A tryptophan set in a loop was the most distinctive residue of this site, and beside it ran a beta strand open to pairing. The target was an autotransporter-associated beta strand repeat family protein from Burkholderiales, possibly a single domain of it, and the binder was an 82-residue minibinder. All structures and outcomes were computed, and no experiment backed these judgments of interface quality.

Target sequence: MDASKGGFYAVDNWRNDISGAGKLTKQGSGALKLSGNNTWSGGAQLEAGTLEADSVSAFGAGDVYVSGGTLASNAPGALAIRGKYTQLANSTLELNVGSAQQETLAVAGKMTAAGGILHVKFQGGYKPAVGDTINIIAATSFKGKFDTISVHGFSATPLYSNTGLQLRIGV

Starting binder: SIDFKSIDFRAIRDALRGGGAVKLEFPLPDGDTIVLDFRPDRVRVSLDGKTIEIDVSDPEELSDALRERIEEAAEELERARQ

Structure prediction before any mutation:
Amino acid sequence: MDASKGGFYAVDNWRNDISGAGKLTKQGSGALKLSGNNTWSGGAQLEAGTLEADSVSAFGAGDVYVSGGTLASNAPGALAIRGKYTQLANSTLELNVGSAQQETLAVAGKMTAAGGILHVKFQGGYKPAVGDTINIIAATSFKGKFDTISVHGFSATPLYSNTGLQLRIGV
Amino acid sequence: SIDFKSIDFRAIRDALRGGGAVKLEFPLPDGDTIVLDFRPDRVRVSLDGKTIEIDVSDPEELSDALRERIEEAAEELERARQ
């Protein structure tokens, strides 16, 4: 039995398609990582801890509701939410951005940012330059704002629109 | 029979080791819902207001056996609501 925590837990990530599940609710501390091509339609709810998407379709076809904890995307492209996305003030959205042009979060329905934190990191060898404008979030409609936006290694100015959020990168 | 083979308990096990909980809800064709409530030391299987609890002393040891017990509990609850 491998005693390494990191290696053991990495092997336990969800694989492939999850279907038939109506709804997923993550509660309490700890992290749940989803990497399959999921098709459940009842949506996902995060109350505490971390819920992480490691694929673009990790959260299935329904609404995503974040009332606490950290919802994170390490997807290799735009994380797709086919329903609504709602985030409350005690919540963090963490996005690992790999491109200035491709948004990291794509919401097919309404997105509501009712406060909380947006935490941006960079992945895939992407390194923005000062002055770059980065597409972060695209939604059919976007309401509200984050209380705090933190970009690892940079300052940033949020550029909200009715359909999303861009960030202008500074020092 | 009721078959939860698409659930990868390994990811759930990682969340439970962190002290968390995971609830999965599966609607049935007749409108009732099976609820699987995963906790660090037990799994609750519920249908139609009735619950079967499965004690789990070490979630790492019983992934496939735990799935079988969960499926048996769900089948028992389904039969009982007749």

In the starting model, binder Ala21, Lys23 and Glu25 formed backbone hydrogen bonds with target Gln27, Thr25 and Lys23, respectively, while binder Asp8 lay against target Trp14. All edits were to the binder, and each variant was built on and compared with the best so far, called the working design.

## Variant 1: positions 15 and 19

The edits were p.Ala15Gly in the first helix and p.Gly19Glu in the following loop. Ala15 had packed against target Leu32, and Gly19 had grazed target Ser29. The variant was inferior by the score and was dropped. The binder shifted, Gly15 only brushed target Ala31, and the hydrogen bonds to target Ser29 and Gly30 disappeared. Lost nonpolar packing or a less flexible turn could have been responsible.

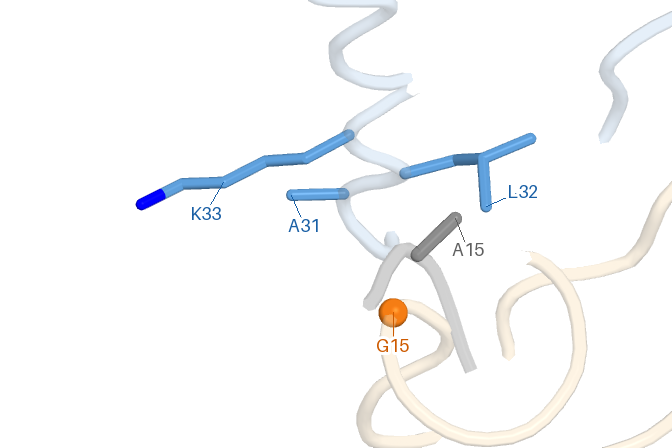
The p.Ala15Gly edit near target Ala31, Leu32 and Lys33, with the old binder laid onto the new pose (old side chain gray, new one orange, target residues blue). Only one of the repeated predictions is pictured each time, with dashes for its possible hydrogen bonds; some don't hold up in repeat predictions, and the text doesn't count them.

## Variant 2: positions 22 and 60

Here p.Val22Leu lengthened a first-strand side chain that had rested on target Leu32, and p.Glu60Arg reversed a loop charge with no steady target contact. By the score, the pair was inferior, and the starting design stayed. No reliable pose emerged. Leucine may have fitted the space less well than valine, which also favors strands more.

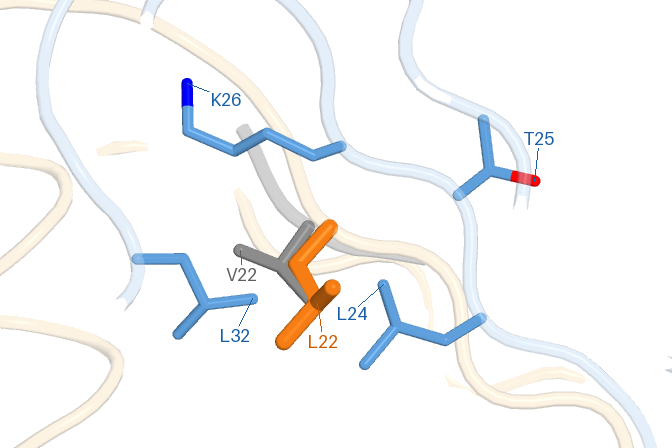
The p.Val22Leu edit, overlaid on the earlier pose near target Leu24, Lys26 and Leu32.

## Variant 3: positions 11 and 25

Helix residue Ala11, lightly touching target Leu32 and Lys33, received p.Ala11Ser. Strand residue Glu25, backbone-paired with target Lys23, received p.Glu25Val. The result was far inferior by the score and was discarded. The binder could not be placed confidently. Serine may have weakened the helix, or valine may have removed a useful negative charge near the target lysine.

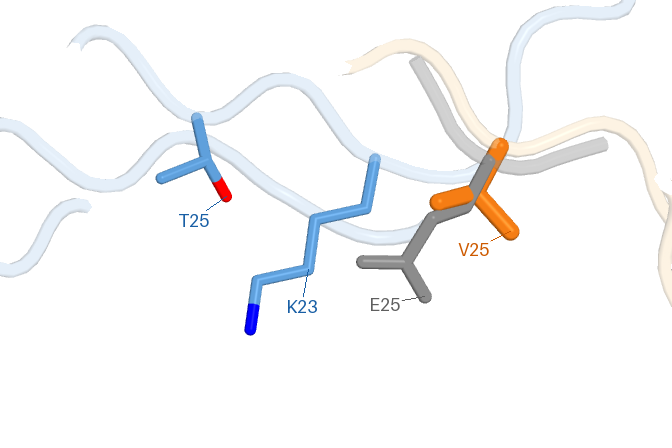
The p.Glu25Val edit, overlaid on the earlier pose beside target Lys23 and Thr25.

## Variant 4: positions 6 and 15

This variant combined p.Ser6Gln, where the loop serine had just reached target Ile18, with p.Ala15Leu, where alanine had packed on target Leu32. It was superior by the score and became the working design.

In a shifted pose, Gln6 packed on target Ile18 and hydrogen-bonded to the backbone of target Ser19, while its own backbone bonded to target Trp14 and Asn16. Binder Lys5 and Asp8 gained bonds to the same loop. Leu15 lay against target Lys26 and Gly30, and binder Val22 moved from target Leu32 to Leu24. The longer side chains probably reached surface that the short ones had missed, though their shares could not be separated.

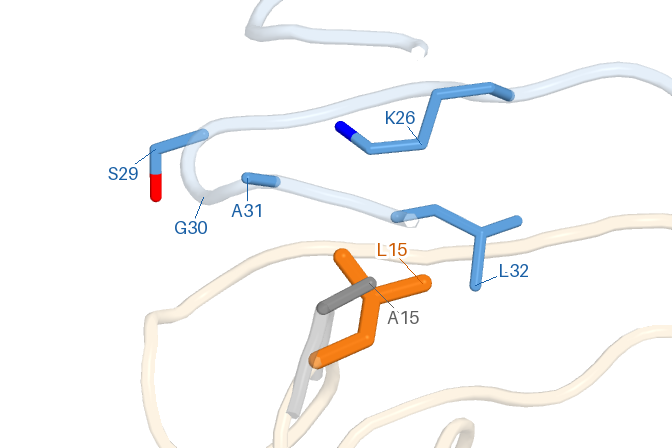
The p.Ala15Leu edit with target Lys26, Gly30 and Leu32.

## Variant 5: positions 62 and 74

Next came p.Leu62Ile in a loop and p.Ala74Val in the second helix, where neither old residue had steady contact with the target. The score rated this variant superior, and both edits were carried forward. The new residues also stayed off the target, so contacts did not explain the gain. Better packing within the binder was one possibility.

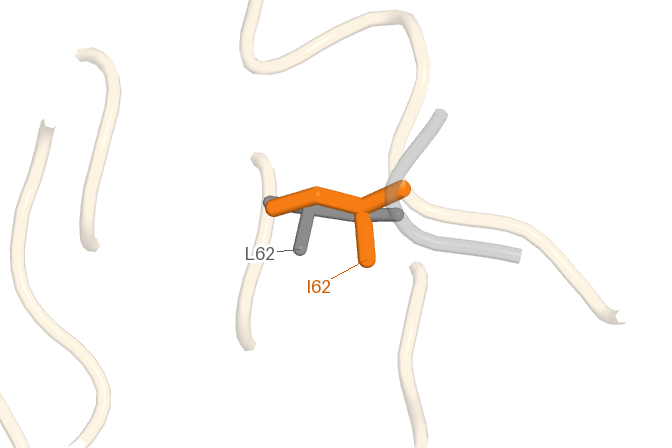
The p.Leu62Ile edit, with no target residue close enough to be drawn.

## Variant 6: positions 11 and 15

Two helix residues were changed by p.Ala11Gly and p.Leu15Thr. In the working design, Ala11 had packed on target Trp14, and Leu15 on target Lys26 and Leu32. The variant proved far inferior by the score and was set aside. It had no dependable pose. Both replacements offered less nonpolar surface and suit helices less well, which probably undermined this face of the binder.

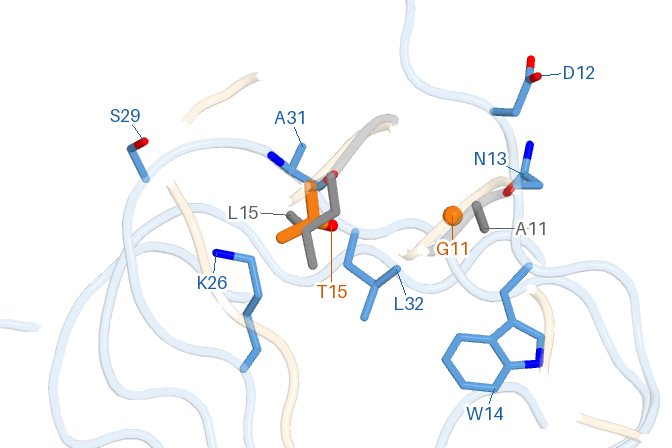
The p.Leu15Thr and p.Ala11Gly edits, overlaid on the earlier pose near target Trp14, Lys26 and Leu32.

## Variant 7: positions 10 and 25

With p.Arg10Ala, the helix gave up an arginine that had formed a salt bridge with target Asp12 while sitting near the like charge of target Arg15. With p.Glu25Pro, the strand lost a residue that had both paired with and packed on target Lys23. By the score this was far inferior, leaving the working design unchanged. The pose was uncertain. Proline lacks an amide hydrogen and plausibly disrupted strand pairing, and the missing salt bridge may have added to the cost.

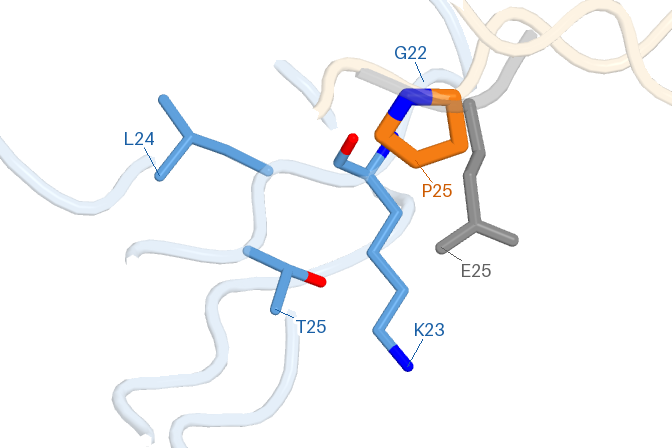
The p.Glu25Pro edit, overlaid on the earlier pose along target Gly22 to Thr25.

## Variant 8: positions 6 and 15

The edits p.Gln6Glu and p.Leu15Gln replaced a glutamine that had contacted target Trp14, Asn16, Ile18 and Ser19, and a leucine that had covered target Lys26 and Leu32. The score placed the variant far below the working design, and it was dropped. No trustworthy pose was found. Glutamate cannot donate glutamine's side-chain hydrogen bonds, and a polar residue at 15 probably suited the hydrophobic Leu32 poorly.

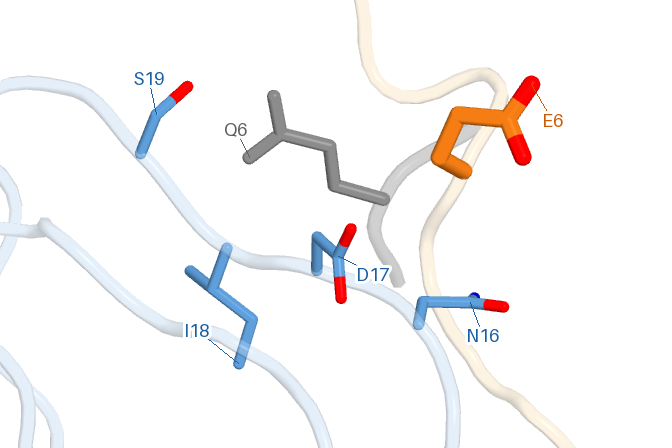
The p.Gln6Glu edit, overlaid on the earlier pose near target Asn16, Ile18 and Ser19.

## Variant 9: positions 26 and 58

In the first strand, p.Phe26Tyr added a hydroxyl to a ring that had skimmed target Gly22. Alongside it, p.Asp58Ser neutralized a loop residue with no lasting target contact. This pair came out superior by the score and was kept in the working design. Neither new residue held a steady target contact, although binder Gly19 gained a backbone hydrogen bond with target Ser29. Any benefit was probably indirect.

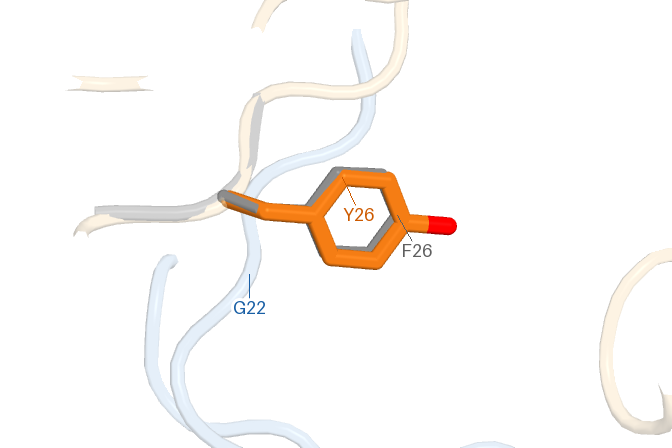
The p.Phe26Tyr edit near target Gly22.

## Variant 10: positions 27 and 39

Two glutamates entered through p.Pro27Glu and p.Arg39Glu. Pro27, in the first strand, had packed on target Ala21, and Arg39, in the second, had hydrogen-bonded to target Gln27. Far inferior by the score, the variant was not kept. Its placement on the target was unreliable. Losing the proline's packing or the arginine's hydrogen-bond donors may have loosened either end of the paired strands.

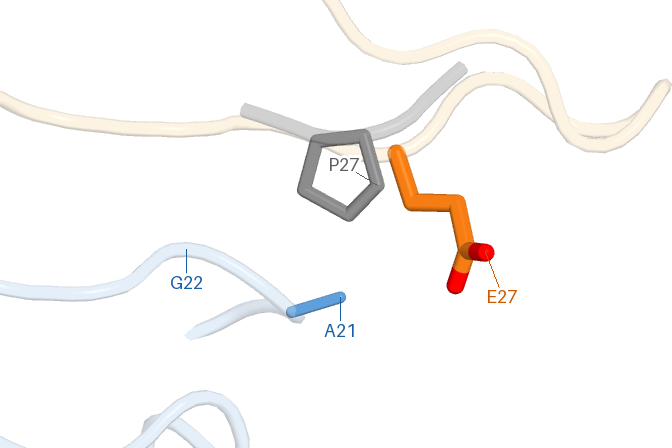
The p.Pro27Glu edit near target Ala21 and Gly22.

## Variant 11: positions 10 and 23

Here p.Arg10Ala was paired with p.Lys23Gln. Arg10 by now only grazed target Asp12, while binder Lys23 had paired with and packed against target Thr25. The outcome was far inferior by the score, so neither edit was retained. Ala10 made no steady contact, and Gln23 kept the backbone pairing but lost the packing. These changes seemed small for such a drop, and the loss of two positive charges may also have mattered.

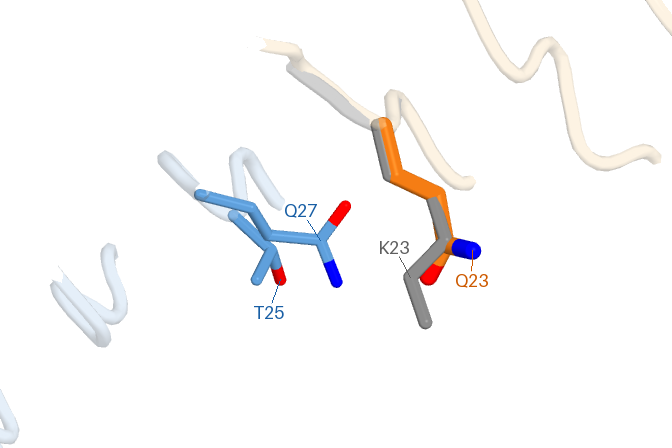
The p.Lys23Gln edit beside target Thr25 and Gln27.

## Variant 12: positions 6 and 50

The reversion p.Gln6Ser removed the side chain that had packed on target Ile18 and bonded to target Ser19. It came with p.Lys50Arg in the fourth strand, at a position without steady target contact. The score judged the variant far inferior, and the working design stood. Ser6 made backbone bonds to target Trp14 and Asn16 but lost Ile18 and Ser19, and binder Ile7 came off Trp14. Arg50 stayed clear of the target, making serine's short reach the likelier cause.

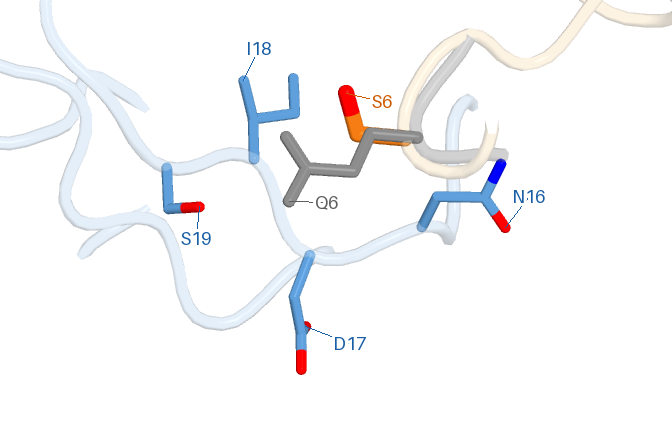
The p.Gln6Ser edit beside target Asn16, Ile18 and Ser19.

## Variant 13: positions 11 and 17

Both p.Ala11Met and p.Arg17Lys lay in the first helix, where Ala11 had rested on target Trp14 and Arg17 had brushed target Tyr9. This combination was far inferior by the score and went no further. The pose shifted, with Met11 packing on target Tyr9 and Leu32 and Lys17 making no steady contact. Binder Lys5 and Gln6 lost backbone bonds, and binder Ile12 left Trp14. Methionine was probably too bulky for alanine's place against the tryptophan.

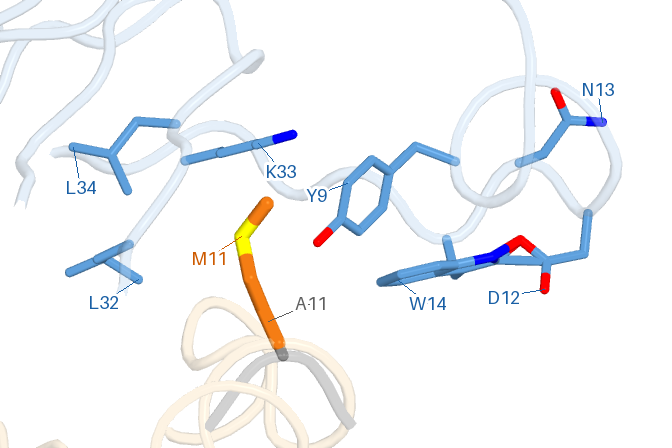
The p.Ala11Met edit among target Tyr9, Trp14 and Leu32.

## Variant 14: positions 6 and 14

Again p.Gln6Ser removed the glutamine contacting target Ile18 and Ser19, this time with p.Asp14Ala in the helix. Binder Asp14 had packed on target Asp12 and bonded to its backbone, despite their like charges. By the score the variant was inferior, and it was discarded. Ser6 kept only backbone bonds, Ala14 just grazed target Ala10 and Asp12, and binder Ile7 again left Trp14. The drop was milder than in variant 12, so relief of charge repulsion may have offset part of serine's cost.

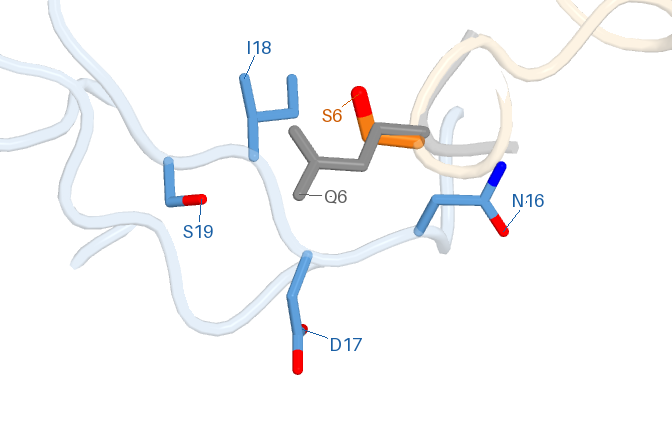
The p.Gln6Ser edit with target Asn16 to Ser19.

## Variant 15: positions 7 and 21

Tyrosines were introduced by p.Ile7Tyr, where the loop isoleucine had packed on target Trp14, and p.Ala21Tyr, where the strand alanine had paired with and packed on target Gln27. The variant ranked as far inferior by the score and was dropped. Tyr21 preserved the Gln27 contacts, but Tyr7 found no steady partner. The pose shifted, breaking bonds to target Asn16 and Asp12. A poor fit of the larger ring beside Trp14 seemed the likelier problem.

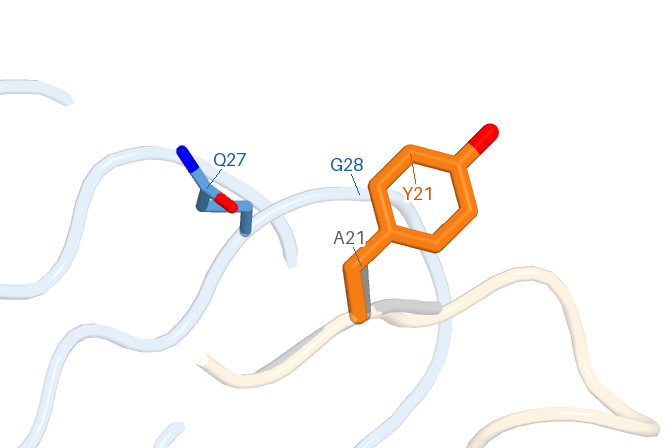
The p.Ala21Tyr edit beside target Gln27 and Gly28.

## Variant 16: positions 7 and 25

This time p.Ile7Tyr, replacing the isoleucine on target Trp14, accompanied p.Glu25Met, replacing the glutamate against target Lys23. By the score, the working design remained far superior and was retained. The variant gave no confident placement. Both variants with Tyr7 and all three lacking Glu25 had fared badly, suggesting that both original side chains mattered, although neither was changed alone.

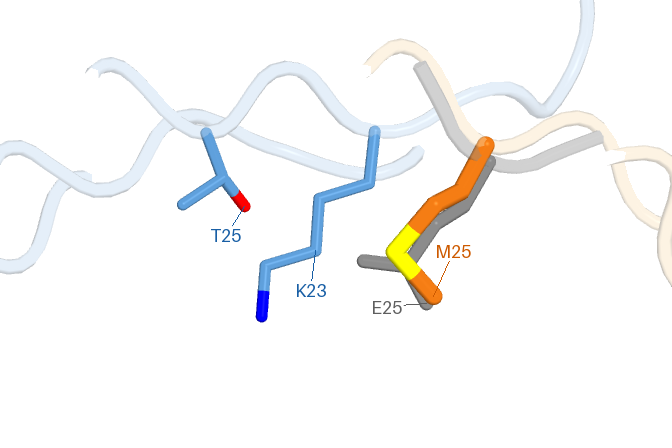
The p.Glu25Met edit, overlaid on the earlier pose beside target Lys23 and Thr25.

## The final design

The best design was variant 9, carrying p.Ser6Gln, p.Ala15Leu, p.Phe26Tyr, p.Asp58Ser, p.Leu62Ile and p.Ala74Val. It was far superior to the start by the score, and its interface was predicted with confidence.

Final binder: SIDFKQIDFRAIRDLLRGGGAVKLEYPLPDGDTIVLDFRPDRVRVSLDGKTIEIDVSSPEEISDALRERIEEAVEELERARQ

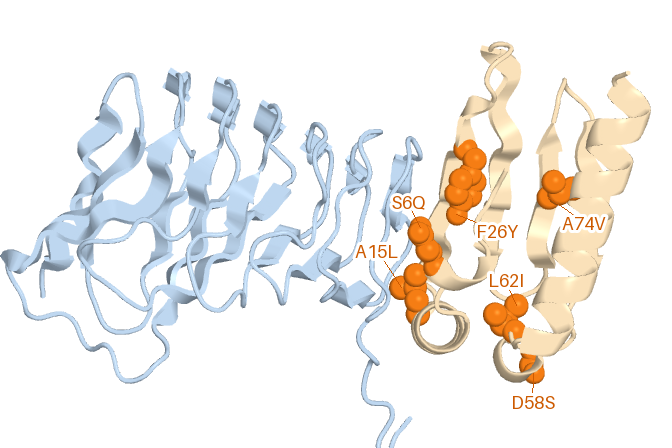
The final complex, with the target pale blue, the binder pale orange and side chains that differ from the start as orange spheres.

## What the predictions favored

The predictions favored a binder that paired with the target's strand while surrounding its Trp14. Binder Ala21, Lys23 and Glu25 supplied the backbone pairing, and glycines 18 to 20 bonded to target Ser29. Binder Val22 and Leu24 covered target Leu24, while Pro27 and Arg39 met target Ala21 and Gln27. Lysine at 23 and glutamate at 25 appeared worth keeping.

Against target Trp14 lay binder Ile7, Asp8, Ala11, Ile12 and Leu24, with an aliphatic side chain preferred at 7 and a small, helix-forming one at 11. Position 6 did best with glutamine, a long, neutral hydrogen-bond donor reaching target Ile18 and Ser19. Position 15 did best with hydrophobic leucine against target Lys26 and Leu32.

The predictions disfavored serine or glutamate at 6, tyrosine at 7, alanine at 10, glycine, serine or methionine at 11, small or polar residues at 15, and valine, proline or methionine at 25. Because edits always came in pairs, each of these preferences remained an inference.